# Fitting a Nanobody to the Loops of a NUDIX Hydrolase

How does a binder grip a surface where greasy rings sit among charged side chains and exposed backbone? This site on a bacterial NUDIX hydrolase, built mostly from loops, poses that problem. Burying nonpolar surface is usually favorable, but polar groups stripped of water need new partners.

Target sequence: MHAQPKLTVDAVVFDGEDRLLLIKRKSAPFKGYYALPGGFVEVGETVEQAACRELMEETGVTAKKPQLVGIYSAPGRDPRGHVVSIAFLMELTKATAKAGDDAAAAEFVTDWRSKQLAFDHNKIVSDAVALRRERRK

Starting nanobody: EVKLVESGGGLVQPGGSLRLSCAASGSTFRIRYAGWYRQTPGKQRDLVADINTDGRTYYGDSVKGRFTISRDNTKNTVYLQMNSLKPEDTAVYYCYGQINWDELYWGQGTQVTVSS

Every structure and outcome here comes from computation, with nothing measured at the bench. Residues are numbered sequentially along each chain, not by an antibody scheme. Each trial alters the running best, initially the starting nanobody, and substitutions are always in the binder.

## CDR1 and CDR3

Trial 1. Binder Arg32 rests against target Gln116, while binder Tyr33 meets target Pro29, Phe30 and Tyr33 and hydrogen-bonds to the Phe30 backbone. Is there any binding benefit from Arg32 to Phe with Tyr33 to Asn?

Result: None; the pair is a large predicted liability. No reliable complex emerges, so there are no new contacts to read. Asn may be too small to cover three target rings, although Phe32 could share the blame.

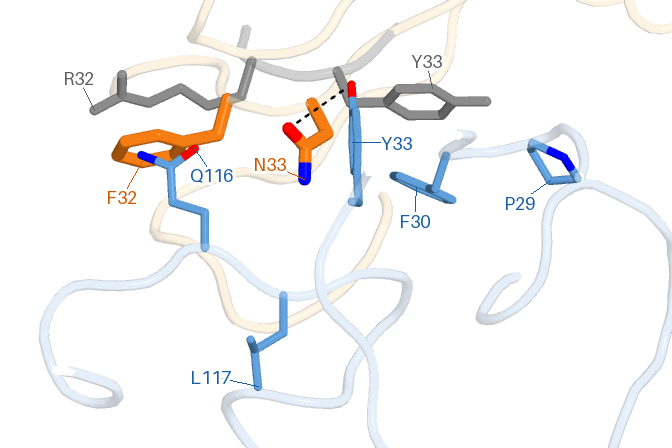
Arg32 to Phe and Tyr33 to Asn, with old side chains gray, new ones orange, and target residues including Pro29, Phe30, Tyr33 and Gln116 blue. Each close-up shows one of several predicted models, with close polar atoms joined by dashes; a bond that most other predictions lack is treated as absent in the text.

Trial 2. Binder Tyr33 covers that ring cluster, and binder Trp101 touches target Ser114 and Gln116, hydrogen-bonding to the latter. How does predicted affinity change with Tyr33 to Met and Trp101 to His?

Result: It falls sharply, and the binder's placement becomes uncertain. Giving up two broad aromatic faces probably removes too much contact surface.

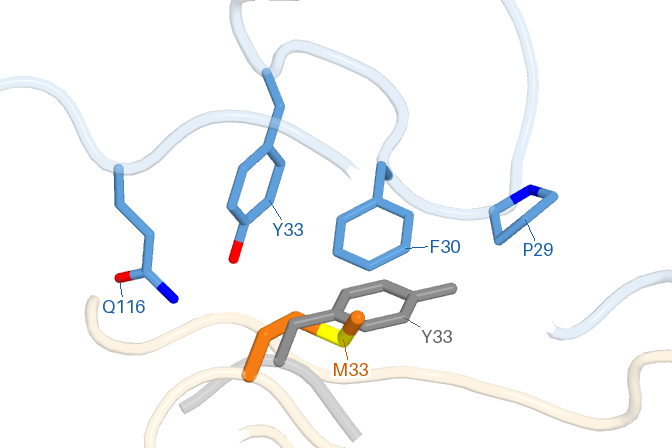
Tyr33 to Met beside target Pro29, Phe30, Tyr33 and Gln116.

Trial 3. Binder Glu103 grazes target Asp120 and Lys123, while binder Leu104 lies against target Phe30, Asp78 and Pro79. Does Glu103 to Asp with Leu104 to Asp give better affinity than the running best has?

Result: No, predicted affinity is much poorer, with no dependable pose. A carboxylate at 104 plausibly fits badly between nonpolar rings and another acid.

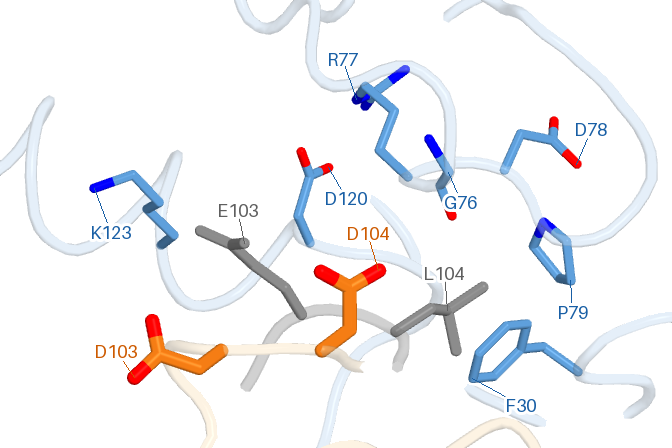
Glu103 to Asp and Leu104 to Asp near target Phe30, Asp78, Pro79, Asp120 and Lys123.

Trial 4. Binder Tyr33 sits on the ring cluster, whereas binder Glu103 hardly reaches the target. Might Tyr33 to Met with Glu103 to Val be expected to bind more poorly?

Result: Yes, poorer binding is expected, and the pose is again unresolved. The drop is milder than in trial 2, but Met33 is common to both, which suggests that a flexible chain replaces the ring poorly.

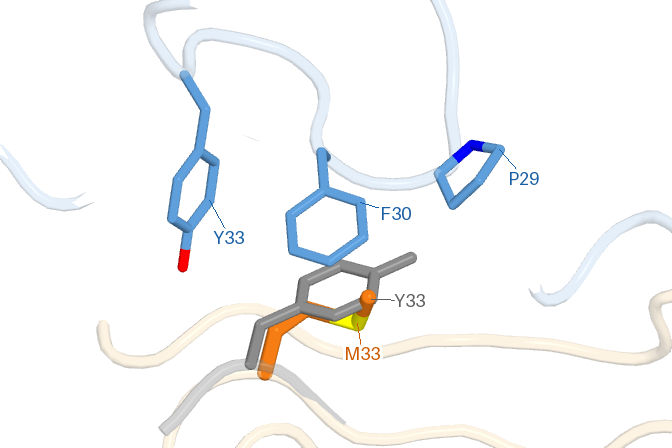
Tyr33 to Met with target Pro29, Phe30 and Tyr33.

Trial 5. While binder Tyr33 touches target Pro29 and its neighbors, binder Tyr96 leans on a second target proline, Pro79. Should we worry that Tyr33 to Gly with Tyr96 to Lys might wreck binding?

Result: Yes, binding is predicted to worsen greatly, and no convincing complex forms. Aromatic faces pair well with proline, and this variant presumably loses that pairing on two loops.

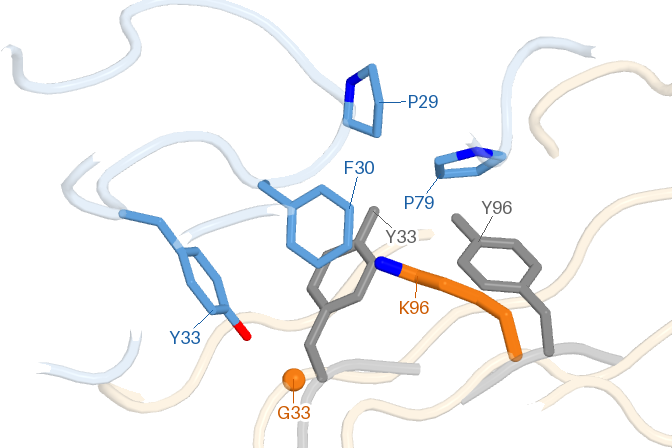
Tyr33 to Gly and Tyr96 to Lys with target Pro29, Phe30, Tyr33 and Pro79.

## CDR2 and its neighboring loops

Trial 6. Binder Asn52 touches target Tyr33 and hydrogen-bonds to the target Lys31 backbone; binder Thr57 makes no lasting contact. Is it true or false that Asn52 to Ser with Thr57 to Ala binds less tightly than the running best?

Result: False; it is predicted to bind more tightly, and both substitutions carry forward. Ser52 still touches target Tyr33 but lacks the hydrogen bond, Ala57 stays off the interface, and binder Arg45 loses contact with target Arg80. These contacts do not explain the gain.

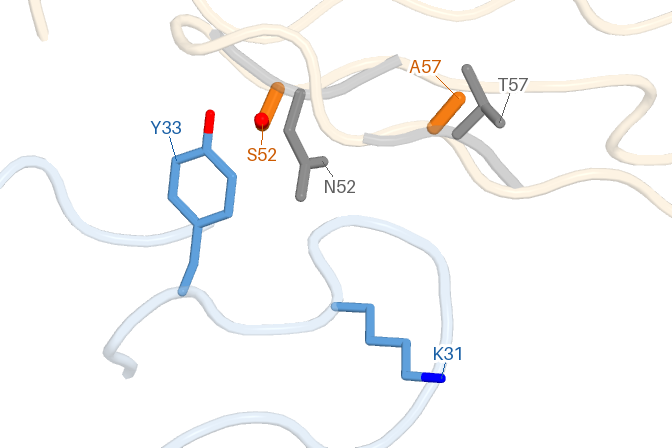
Asn52 to Ser and Thr57 to Ala with target Lys31 and Tyr33.

Trial 7. Binder Tyr58 touches target Ala28. Binder Gln98 contacts target Phe30 and Gln116, hydrogen-bonding to Gln116 and the backbones of Leu117 and Phe119. Does any binding benefit come from Tyr58 to Trp with Gln98 to Asp?

Result: None; the predicted cost is large, despite new contacts from binder Leu47 to target Ala28 and Pro29. Trp58 still reaches Ala28, but Asp98 keeps only the Gln116 hydrogen bond. A shorter, charged side chain probably suits the space beside Phe30 poorly.

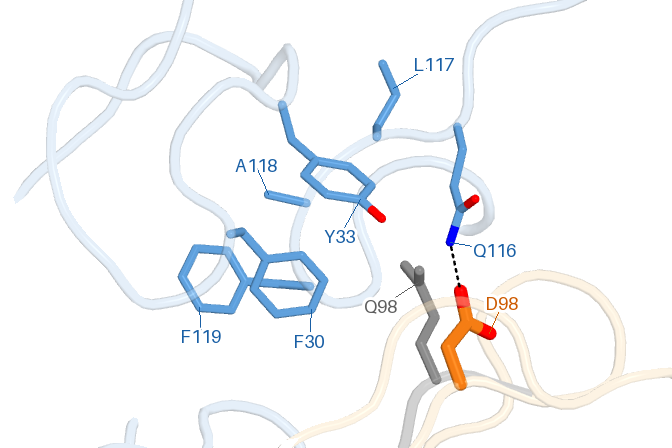
Gln98 to Asp among target Phe30, Gln116, Leu117 and Phe119.

Trial 8. Binder Tyr33 spans the ring cluster, and binder Ser52 adjoins target Tyr33. What happens to predicted affinity with Tyr33 to Gln and Ser52 to Val?

Result: It falls steeply, leaving no trustworthy pose. An amide likely covers the rings less well, and branched Val may crowd its neighbors.

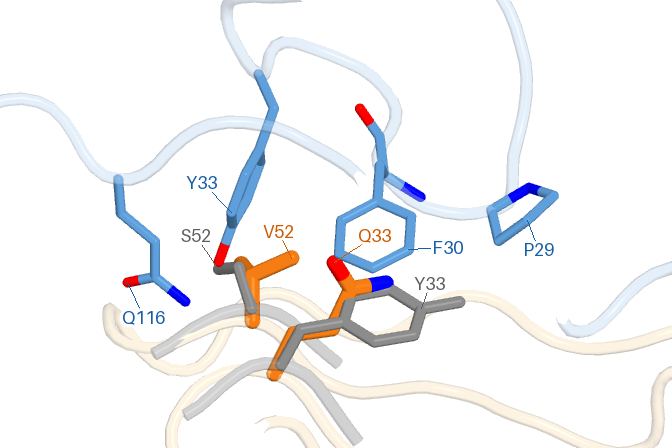
Tyr33 to Gln and Ser52 to Val near target Pro29, Phe30 and Tyr33.

Trial 9. Binder Asp102 lies against target Lys123, with binder Tyr33 still on the cluster. Does Tyr33 to Asn with Asp102 to Asn improve on the affinity of the running best?

Result: No, computed affinity is far poorer, and the binder finds no clear position. Asn33 has now fared badly with two different partners, pointing to the missing ring, though losing a charge near Lys123 may also matter.

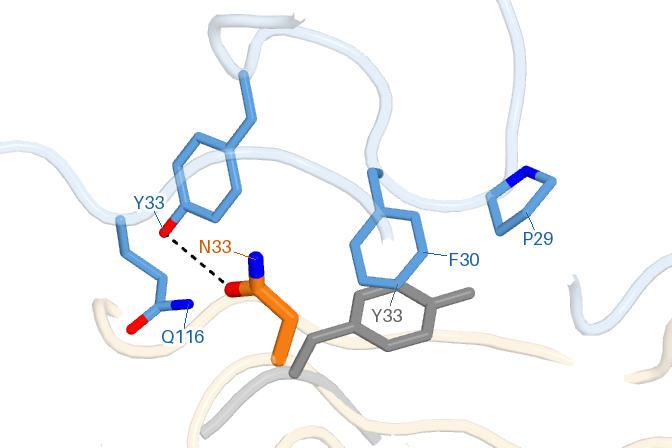
Tyr33 to Asn beside target Pro29, Phe30, Tyr33 and Gln116.

## CDR3 among the target's loops

Trial 10. Binder Gln98 holds its hydrogen bonds beside target Phe30, and binder Leu104 now contacts target Arg77, Phe119 and Asp120. Might we expect poorer binding from Gln98 to Leu with Leu104 to Tyr?

Result: No; better binding is expected, and this becomes the running best. Leu98 keeps only the Phe30 contact, and Tyr104 lies along target Gly76 and Arg77. Binder Leu47 reaches target Ala28 and Pro29, and the binder Arg32 backbone gains a hydrogen bond to target Tyr33. Taken with Asp98, this suggests that nonpolar contact at 98 can outweigh hydrogen bonds, though Tyr104 could account for the gain.

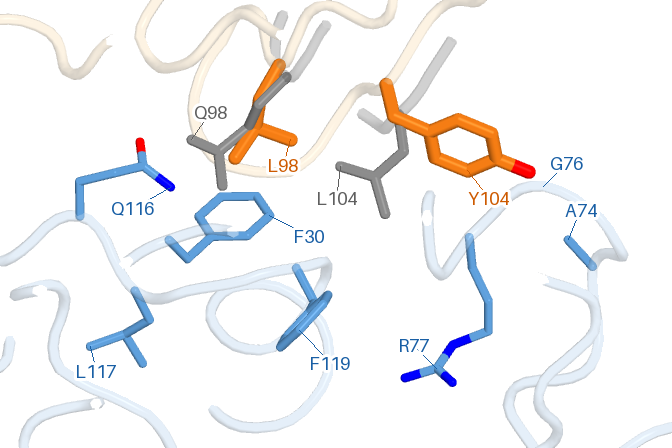
Gln98 to Leu and Leu104 to Tyr with target Phe30, Gly76, Arg77 and Gln116.

Trial 11. Binder Tyr58 touches target Ala28, while binder Tyr96 now bridges target Phe30 and Pro79 and hydrogen-bonds to the Arg77 backbone. Is there reason to fear Tyr58 to Phe with Tyr96 to Asn?

Result: Yes, binding is predicted to worsen severely, with no credible pose. Phe58 removes only a hydroxyl, so the likelier cause is Asn96, which seems too short to bridge the loops.

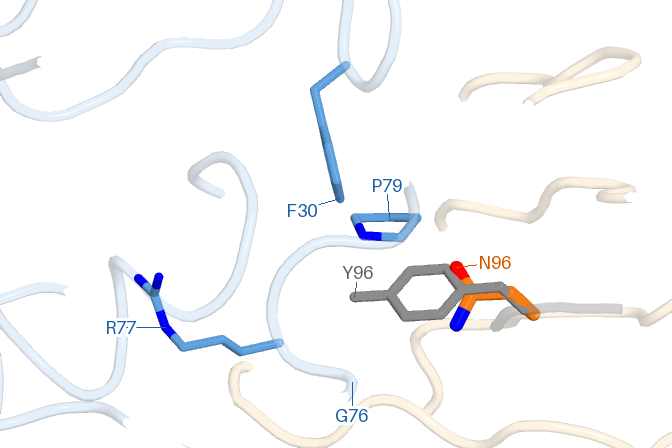
Tyr96 to Asn with target Phe30, Gly76, Arg77 and Pro79.

Trial 12. Binder Trp101 covers target Ser114, Lys115, Gln116 and Asn122, its backbone hydrogen-bonding to Gln116; binder Tyr104 meets target Gly76 and Arg77. True or false: Trp101 to Met with Tyr104 to Ile binds less tightly than the running best?

Result: False; modelled binding is tighter, and both substitutions are kept. Met101 retains the backbone bond and touches Gln116 and Asn122, while Ile104 meets target Arg77 and Asp120. Binder Leu47 loses its contacts with target Ala28 and Pro29. Slimmer side chains may let CDR3 settle better, but the contacts alone do not show why.

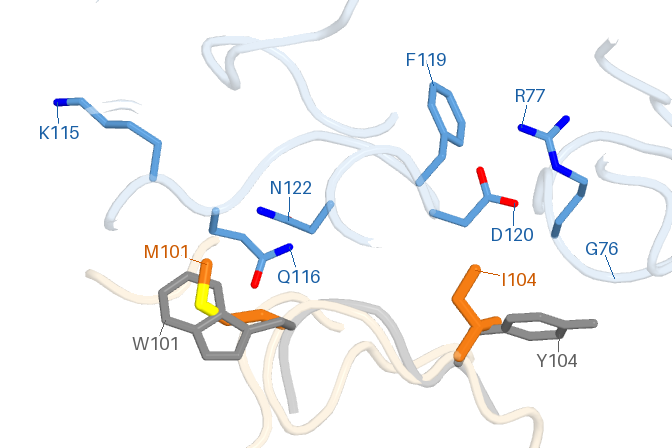
Trp101 to Met and Tyr104 to Ile with target Arg77, Gln116, Asp120 and Asn122.

## Around the target's Phe30 loop

Trial 13. Binder Arg32 touches target Gln116, and the backbone of binder Thr53 hydrogen-bonds to target Tyr33. Is anything gained from Arg32 to Lys with Thr53 to Ile?

Result: Neither benefit nor harm is predicted, so the running best stands. Both contacts persist, and the Lys32 backbone adds a bond to target Tyr33. The tolerance probably arises because Lys resembles Arg and position 53 binds through its main chain.

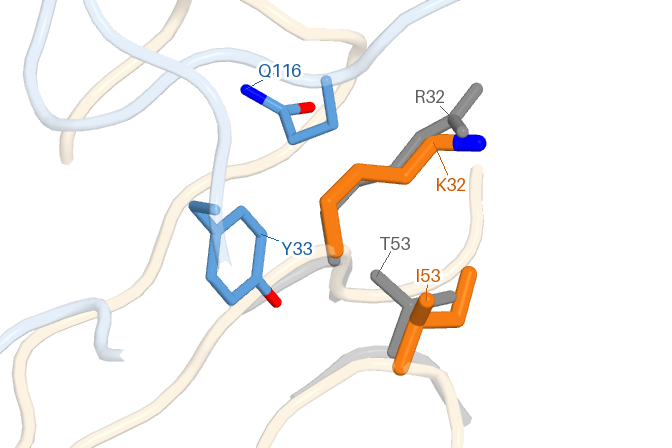
Arg32 to Lys and Thr53 to Ile with target Tyr33 and Gln116.

Trial 14. Binder Tyr33 now contacts target Phe30 and Tyr33, and binder Asp102 contacts target Asn122 and Lys123. How does predicted affinity respond to Tyr33 to Val with Asp102 to Ser?

Result: It falls a long way. Val33 still touches both rings, while Ser102 keeps only Lys123. Binder Tyr96 loses target Phe30 and its bond to Arg77, and binder Ile104 loses target Asp120. Binder Arg32 gains a bond to target Gln116, and binder Tyr37 reaches target Arg80. The pattern suggests that the interface shifts at CDR3's expense.

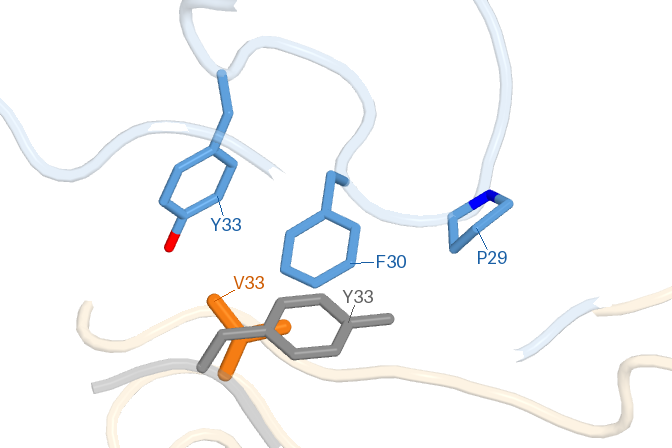
Tyr33 to Val with target Pro29, Phe30 and Tyr33.

Trial 15. Binder Tyr33 and Tyr96 both press on target Phe30, and Tyr96 also bonds to the target Arg77 backbone. Does Tyr33 to Lys with Tyr96 to Phe give better affinity than the running best has?

Result: No, predicted affinity is far poorer, with no settled pose. Lys would put a charge against nonpolar rings, and Phe lacks the hydroxyl that likely makes the bond; either could contribute.

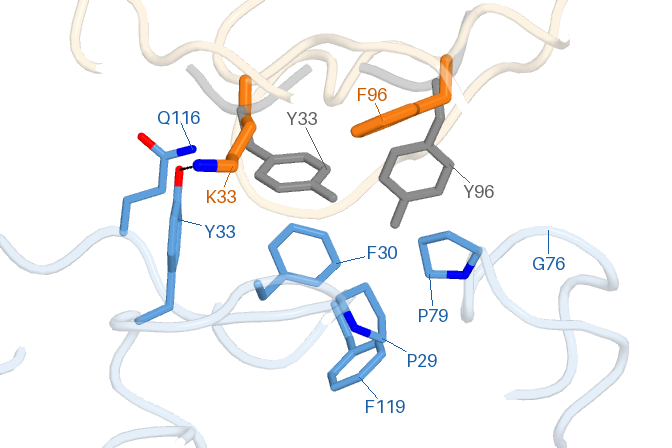
Tyr33 to Lys and Tyr96 to Phe near target Pro29, Phe30, Tyr33 and Pro79.

Trial 16. Binder Tyr58 rests on target Ala28, and binder Glu103 has no consistent partner. Might Tyr58 to Asp with Glu103 to Ser be expected to weaken binding?

Result: No; predicted binding is similar, and neither substitution is kept. Asp58 retains Ala28 and forms a salt bridge with target Lys31, binder Leu47 also reaches Ala28, and Ser103 remains unengaged. The salt bridge may do little more than repay the cost of shedding water.

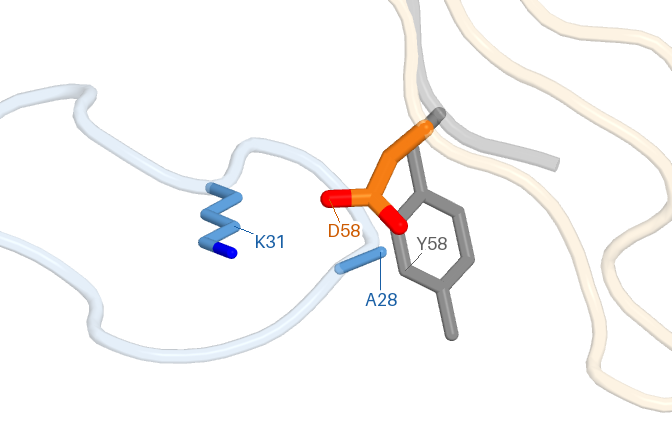
Tyr58 to Asp with target Ala28 and Lys31.

Trial 17. Binder Asp50 hydrogen-bonds to the target Phe30 backbone, and binder Ser52 touches target Tyr33. Should Asp50 to Asn with Ser52 to Tyr worry us?

Result: Yes, binding is predicted to be far worse, and the complex cannot be placed reliably. As with Val52, extra bulk may be at fault, but the change at 50 cannot be excluded.

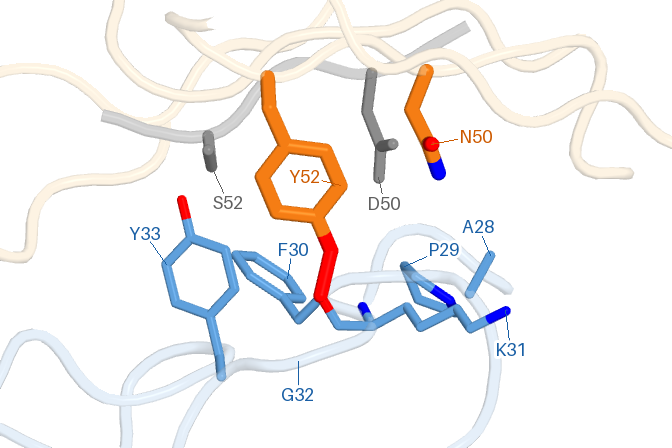
Asp50 to Asn and Ser52 to Tyr along target Ala28 through Tyr33.

## The whole interface

The overall best is the design from trial 12, predicted to bind far better than the start and modelled with a confident interface. It carries Asn52 to Ser, Thr57 to Ala, Gln98 to Leu, Trp101 to Met and Leu104 to Ile.

Final sequence: EVKLVESGGGLVQPGGSLRLSCAASGSTFRIRYAGWYRQTPGKQRDLVADISTDGRAYYGDSVKGRFTISRDNTKNTVYLQMNSLKPEDTAVYYCYGLINMDEIYWGQGTQVTVSS

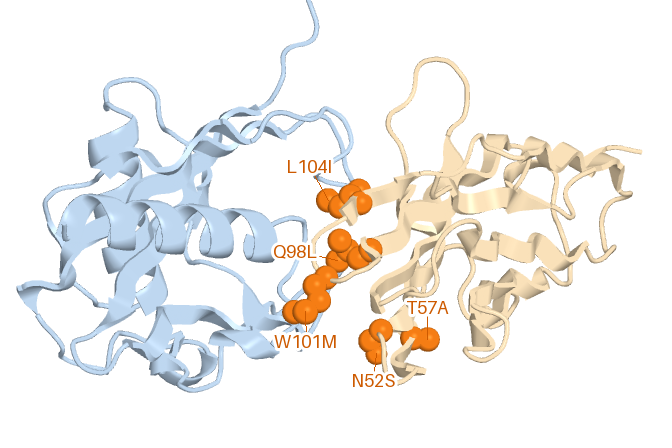
The final complex, with the target pale blue, the binder pale orange and side chains that differ from the start as orange spheres.

What, then, does this target want? Because substitutions come in pairs, each positional preference is an inference. The predictions favor surrounding target Phe30 with binder Tyr33, Tyr96 and Leu98, while binder Tyr37, Tyr96 and Trp106 cover target Pro79; positions 37 and 106 remain untested. They also favor a small side chain at binder position 52 and medium-sized nonpolar ones at 101 and 104, while tolerating some change at 32, 53, 58 and 103.

The predictions argue against Asp at binder position 98 or 104, bulk at 52, and above all the loss of Tyr33 or Tyr96, since every variant lacking either tyrosine is expected to bind more weakly.